Engineer: The target is a GFA family protein from Halieaceae, possibly just one domain of it: MDGIGGFATGHCACGDISYRMLSPPMIVHCCHCSWCQRETGSAFAVNALIERDRLEIDSSPVETTRRPSASGQGQTVHSCPRCRTVLWSHYNYAGIGAKIAFVRAGTLDDPGLAPPDVHIFTSTKQSWLPLPGNSLAYPE

The starting binder is a nanobody, numbered sequentially along its chain: EVKLVESGGGLVQPGGSLRLSCAASGSTFSIAIVGWYRQTPGKQRDLVADIDFDDDLSYGDSVKGRFTISRDNTKNTVYLQMNSLKPEDTAVYYCYGVSFFDREYWGQGTQVTVSS

Backbone model:
Amino acid sequence: MDGIGGFATGHCACGDISYRMLSPPMIVHCCHCSWCQRETGSAFAVNALIERDRLEIDSSPVETTRRPSASGQGQTVHSCPRCRTVLWSHYNYAGIGAKIAFVRAGTLDDPGLAPPDVHIFTSTKQSWLPLPGNSLAYPE
Amino acid sequence: EVKLVESGGGLVQPGGSLRLSCAASGSTFSIAIVGWYRQTPGKQRDLVADIDFDDDLSYGDSVKGRFTISRDNTKNTVYLQMNSLKPEDTAVYYCYGVSFFDREYWGQGTQVTVSS
């Protein structure tokens, strides 16, 4: 299941879409913002940030959708058209989004390979969810 | 949250040089683009120069060849070396950053005046 010559592999819930991360992520974010909570139906979203050219997609075209972003230039979300699993996203500001993929860490074949390095937007973190000791955390 | 602080502005003669500094603090890991805009009274802010996380550089047309952006990651500091200054370069220079999350950060600005 692990990718040959890479860091990790992942797939959507139904298996139609799979990918390989060719290197470790630049950083793993645990995002506690209200949008991530609503989108996931959970307390947070965990994203592994990786240069797009180090993320290989092994399958049929993914479905894309757009959502708003702070600058108004939007965010593009890539999901499986059959099972609707979100696999990765990127922002569209200044072309930087095209260079960086936010891989949804829960879709890794072994999500334990990408523990959060940092917690962001903790100003909207659910109060019933304590963070691990020594967590690096930012309100926004 | 990222805080950007500029320094190095001042009065300089035409043809002279200045170096601006922008020190970043806070969640600097999140900065995807950092650089400089400038503004004259009554006008919009114009891009002077920026540098992204992958060291790709962009320059405004009016400063290309005269200004050089660089950074020192060990100090979380970005520099703008301004050579061959002209009166038209007189402006408030703002340090500017964009996070990987499409959030914008601005410094307070530093005045550069090119006058004989």

How does it sit?

Analyst: CDR3 places F100 and F101 against the target's strands and D102 against a loop. CDR1 reaches target Y138, and CDR2 lies by target I96 and K99. All structures and outcomes here are computed, not measured, with changes in binding judged from how a model rates each predicted interface.

Engineer: The first mutant combines S27V in CDR1 with D52M in CDR2. What happens?

Analyst: S27 rests on target Y138, while D52 touches target I96 and forms a salt bridge with K99. The modelled interface is essentially unchanged, so the start remains the working design. Both new residues keep the packing, and the lost salt bridge seems dispensable.

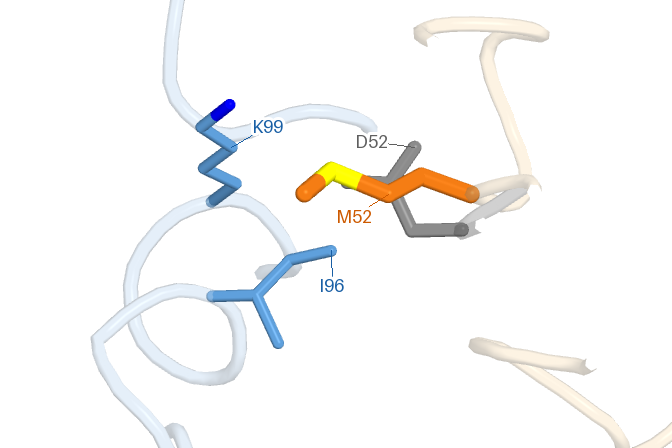
D52M beside target I96 and K99, with the old side chain gray, the new one orange and target residues blue. Throughout, dashed lines are the polar contacts of just the one model drawn; only those that persist from model to model count as bonds in the text.

Engineer: What about F53Y with R103P?

Analyst: F53 lies against target I96 and I100. R103, in CDR3, touches target F121 and pairs with E140. The modelled interaction gets weaker. The nanobody shifts, Y53 hydrogen-bonds to target E51, and P103 has no lasting contact. Proline may constrain the loop unfavorably.

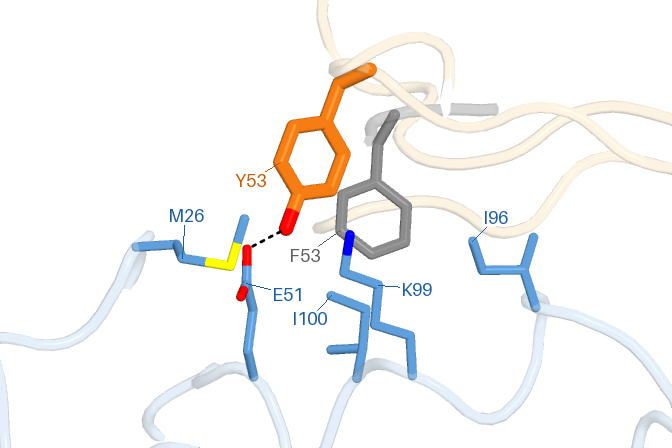
F53Y near target M26, E51, I96 and I100.

Engineer: And S27N with D102T?

Analyst: S27 touches target Y138. D102 hydrogen-bonds to target S69 and S71 and nestles against Y91 and Y93. This mutant comes out far behind in the prediction, with no reliable placement. Threonine may be unable to reproduce the carboxylate's hydrogen bonds, though the mutations are not tested separately.

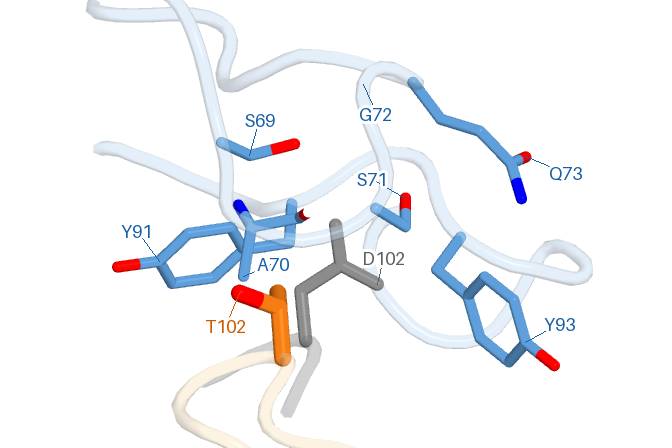
D102T, overlaid on the earlier pose, near target S69, S71, Y91 and Y93.

Engineer: Suppose D102Y comes with G26Y?

Analyst: G26 in CDR1 only grazes target Y138, while D102 holds the target's serine loop. The modelled interface deteriorates, and the pose is uncertain. A bulky ring plausibly fits poorly where a small carboxylate accepts hydrogen bonds.

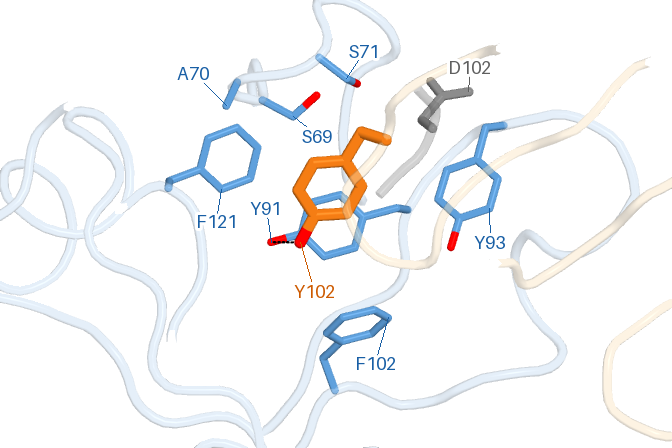
D102Y near target S69, S71, Y91 and Y93.

Engineer: How do F100R and E104N fare in CDR3?

Analyst: F100 sits on target M26, L49 and I100; E104 has no stable partner. The pair is expected to reduce affinity sharply. The model cannot settle on a pose, but putting a charge on that hydrophobic patch is a likely cost.

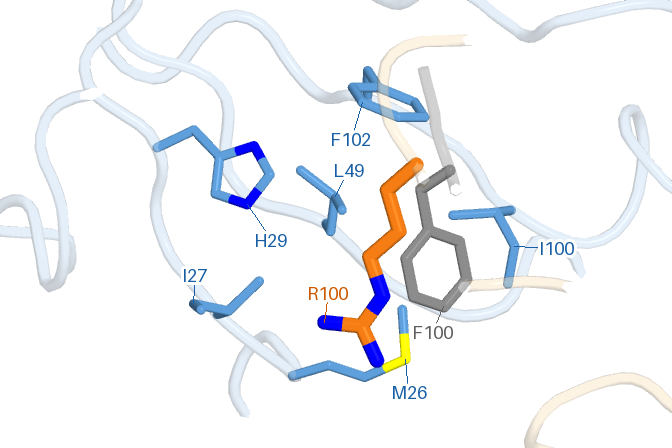
F100R near target M26, L49 and I100.

Engineer: What do F29Y and F53N do together?

Analyst: F29 in CDR1 contacts target I27, V118 and Y138, and F53 covers target I96 and I100. The mutant scores below the working design, without a dependable pose. Both mutations add polarity beside nonpolar side chains, and either could be responsible.

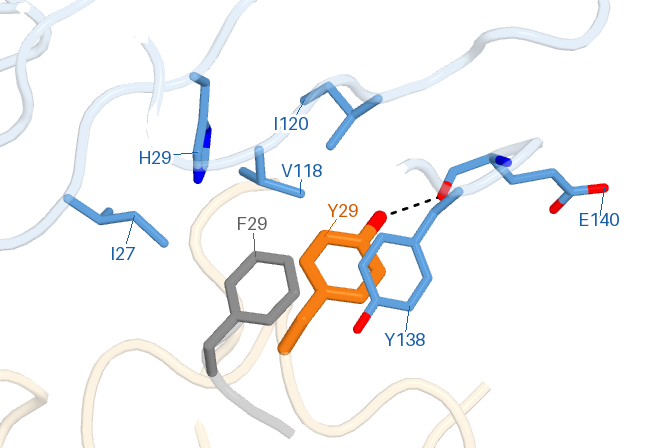
F29Y near target I27, V118 and Y138.

Engineer: And if those same phenylalanines become leucines, F29L and F53L?

Analyst: With both rings taken from those nonpolar patches, the modelled interaction gets weaker. Placement is again uncertain. Hydrophobicity alone may not suffice, with ring size or shape mattering at one site or both.

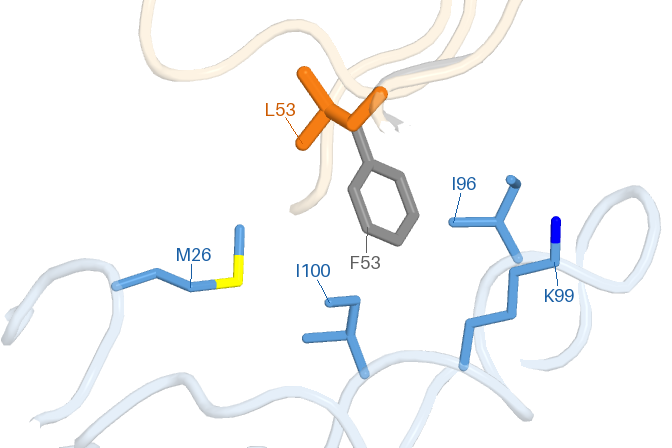
F53L, overlaid on the earlier pose, near target M26, I96 and I100.

Engineer: What about A32I with F53N?

Analyst: A32 in CDR1 brushes target I96, which F53 also covers. This comes out behind in the prediction. The nanobody adopts another pose, where I32 skims target L49 and I100 and N53 makes no persistent contact. The added bulk apparently does not replace the ring.

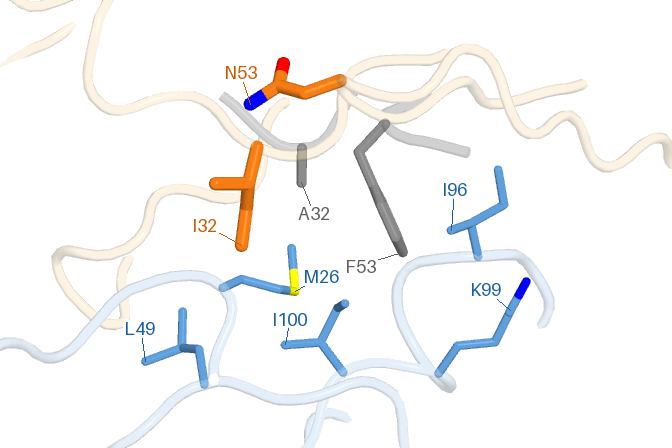
F53N and A32I near target L49, I96 and I100.

Engineer: How about S27N with E104H?

Analyst: S27 leans on target Y138, and E104 has no regular contact. The modelled interface improves, making this the working design. N27 stays on Y138 and H104 just reaches target S71. Binder S30 gains a hydrogen bond to target H29, while binder F29 leaves target I27 and V118. Binder E1 also no longer sits unfavorably close to target E140. That charge relief may help, but neither mutation can be credited alone.

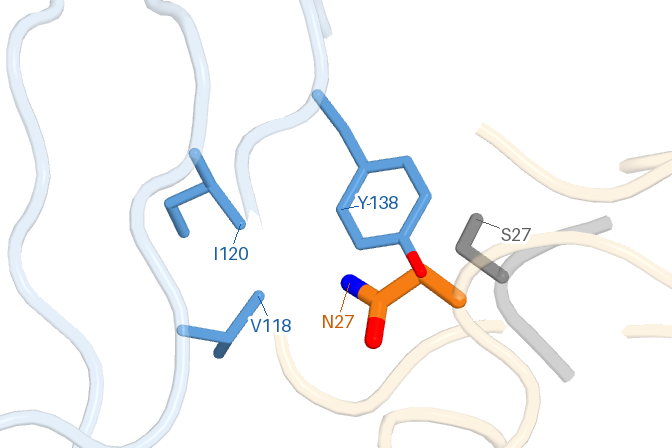
S27N near target V118, I120 and Y138.

Engineer: From there, what do S30N and F101L do?

Analyst: S30 bonds to target H29, and F101 fits among target H29, Y91, I120 and F121. The mutant scores below the working design. N30 keeps the bond, while L101 loses target F121 and picks up target F102. Leucine may fill this aromatic pocket less well.

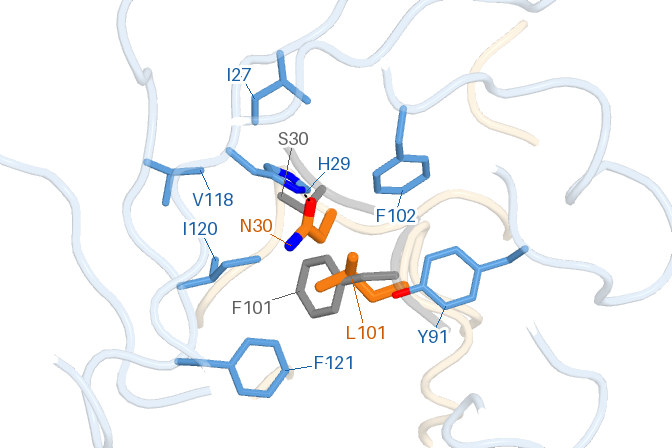
F101L and S30N near target H29, Y91, I120 and F121.

Engineer: And S30G with I33V, both in CDR1?

Analyst: S30 has that hydrogen bond, and I33 touches target I96. The pair is expected to reduce affinity. V33 still reaches I96, but glycine loses the bond to target H29. That loss or valine's smaller surface could explain it.

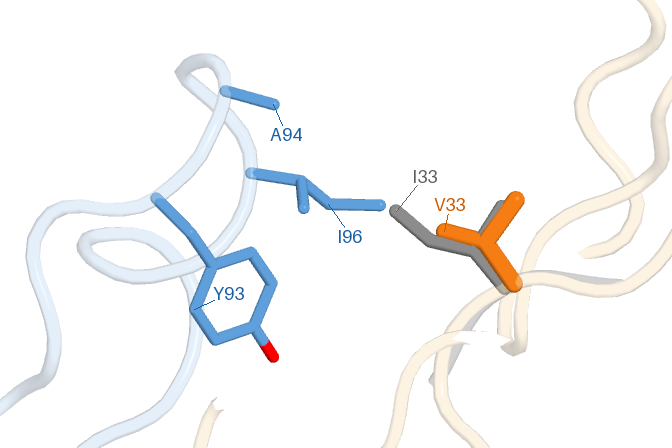
I33V near target Y93 and I96.

Engineer: What happens with S99E and R103N in CDR3?

Analyst: S99 hydrogen-bonds through its backbone to target Y93. R103 touches target F121 and forms a salt bridge with E140. The modelled interaction gets stronger, and both mutations join the working design. E99 and N103 touch the target only lightly, while binder E1 now settles against target Y138 and E140. These contacts do not clearly explain the gain, but the salt bridge appears unnecessary.

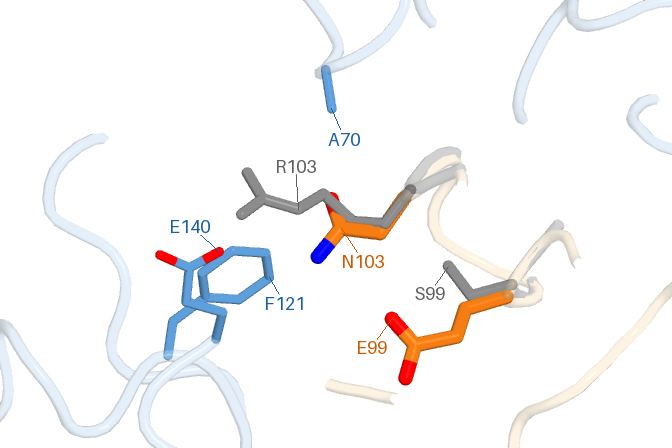
R103N and S99E near target A70, F121 and E140.

Engineer: What about G26L with F100Y?

Analyst: G26 now makes a backbone hydrogen bond to target Y138. F100 covers target M26, L49, I100 and F102. The modelled interface deteriorates badly. Y100 keeps those contacts, but L26 loses its bond and binder E1 leaves target Y138 and E140. Glycine's flexibility may matter, or the hydroxyl may be unwelcome on the hydrophobic patch.

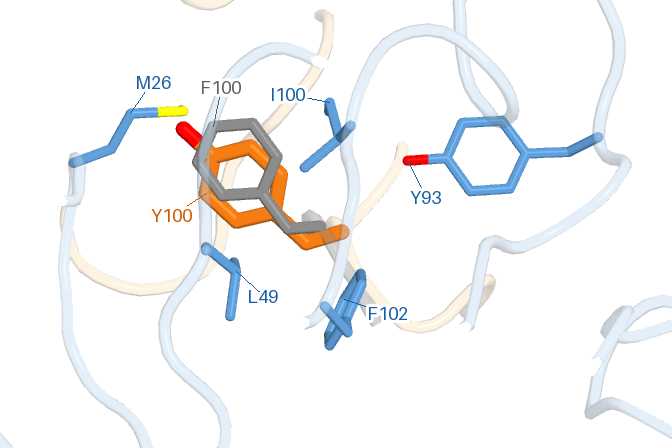
F100Y near target M26, L49, I100 and F102.

Engineer: And N27V with F53N?

Analyst: N27 rests on target Y138, and F53 now spans target M26, E51, I96 and I100. The mutant comes out far behind in the prediction, with no trustworthy pose. Every pairing with F53N has lost ground, which suggests the ring matters.

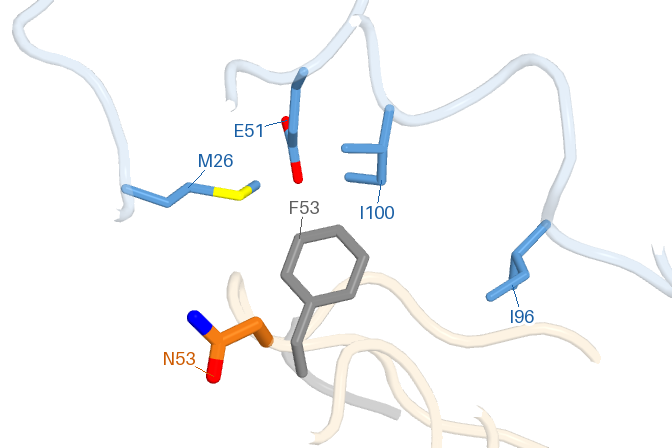
F53N near target M26, E51, I96 and I100.

Engineer: How does F53Y fare alongside D52S?

Analyst: D52 touches target I96, next to F53's patch. The prediction is about level, so the working design stays. S52 still touches I96, Y53 keeps the packing and hydrogen-bonds to target E51, and binder D54 pairs with target K99. Tyrosine seems tolerated, though the extra polar contacts bring no net gain.

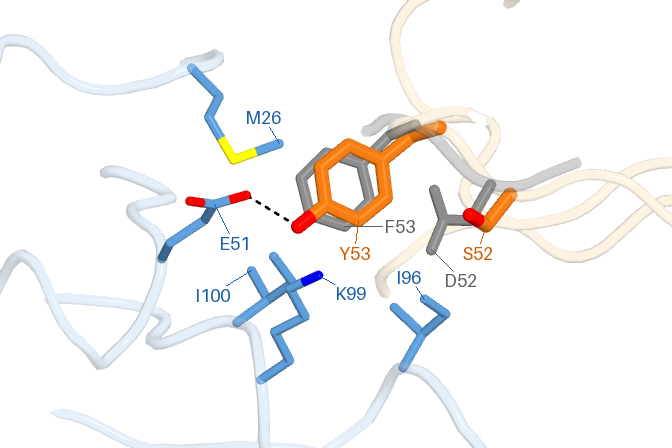
F53Y and D52S near target E51, I96, K99 and I100.

Engineer: What do N27V and F101Y do?

Analyst: N27 contacts target Y138, and F101 occupies the aromatic pocket. The modelled interaction gets much weaker. Y101 hydrogen-bonds to target H29 and N47 but loses F121. V27 stays on target Y138, while binder E1 and G26 lose their hold on it. The hydroxyl may reposition the ring, though valine could contribute.

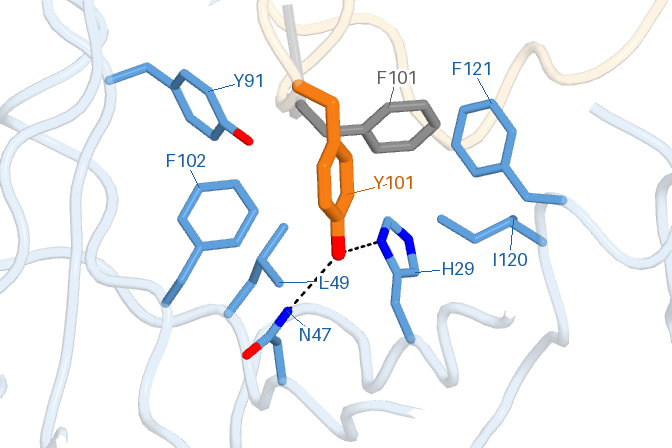
F101Y near target H29, N47, Y91 and F121.

Engineer: And I33V with D102S?

Analyst: I33 lies on target I96, and D102 bonds to target S69 and S71. This scores far below the working design, and the pose is unresolved. Serine is probably too short to stand in for the carboxylate, but I33V has also appeared in a weaker mutant.

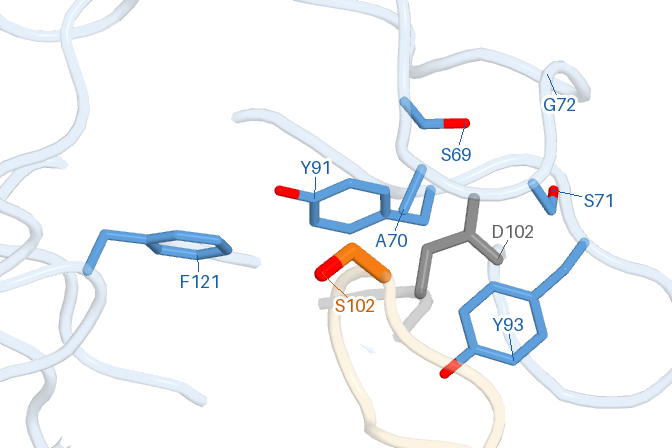
D102S, overlaid on the earlier pose, near target S69, S71, Y91 and Y93.

Engineer: What about F53R with H104Y?

Analyst: F53 covers its largely nonpolar patch, and H104 now rests against target S71. The pair is expected to reduce affinity greatly. No convincing pose emerges. Arginine may suit the patch poorly despite target E51 nearby, or tyrosine may crowd the serine loop.

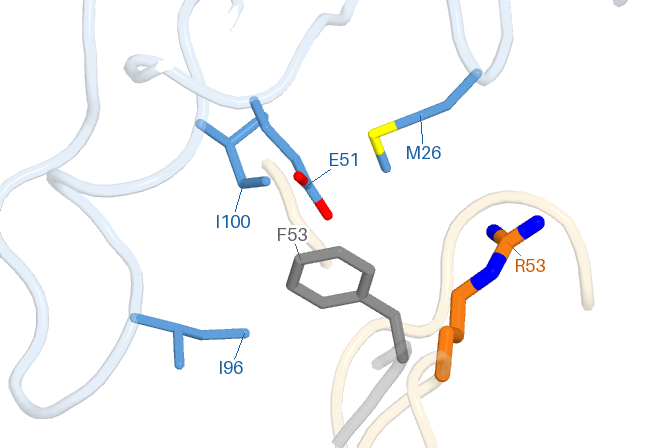
F53R, overlaid on the earlier pose, near target M26, E51, I96 and I100.

Engineer: Which design is best overall?

Analyst: The one carrying S27N, S99E, R103N and E104H, which comes out far ahead of the start with a confidently predicted interface: EVKLVESGGGLVQPGGSLRLSCAASGNTFSIAIVGWYRQTPGKQRDLVADIDFDDDLSYGDSVKGRFTISRDNTKNTVYLQMNSLKPEDTAVYYCYGVEFFDNHYWGQGTQVTVSS

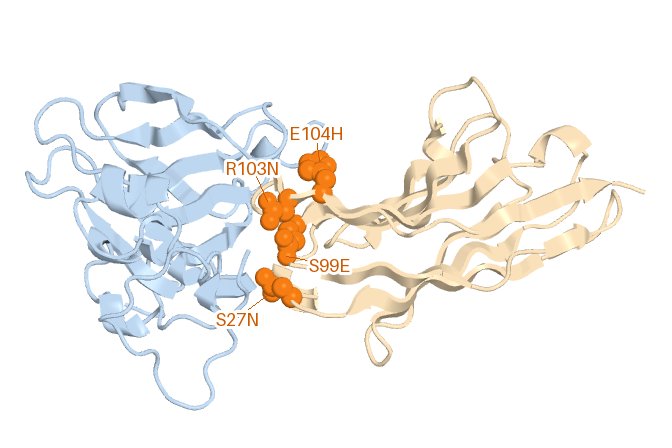
The final complex, with the target pale blue, the binder pale orange and side chains that differ from the start as orange spheres.

Engineer: So what does this target want from a binder?

Analyst: The predictions favor phenylalanine at binder position 100, over target M26, L49 and I100, and at 101, among target H29, Y91, I120 and F121. They favor aspartate at 102 for target S69 and S71, and an aromatic ring at 53 over target I96 and I100. Around this core, the best design keeps G26 and N27 by target Y138, S30 bonded to target H29, and I33 on target I96.

Position 52 tolerates change, and the starting salt bridges to target K99 and E140 look optional. The predictions discourage charged or smaller residues in place of the core rings, hydroxyls added at 100 or 101, bulk at 26, proline at 103 and replacing D102. Because the mutations come in pairs, each single-position preference remains an inference.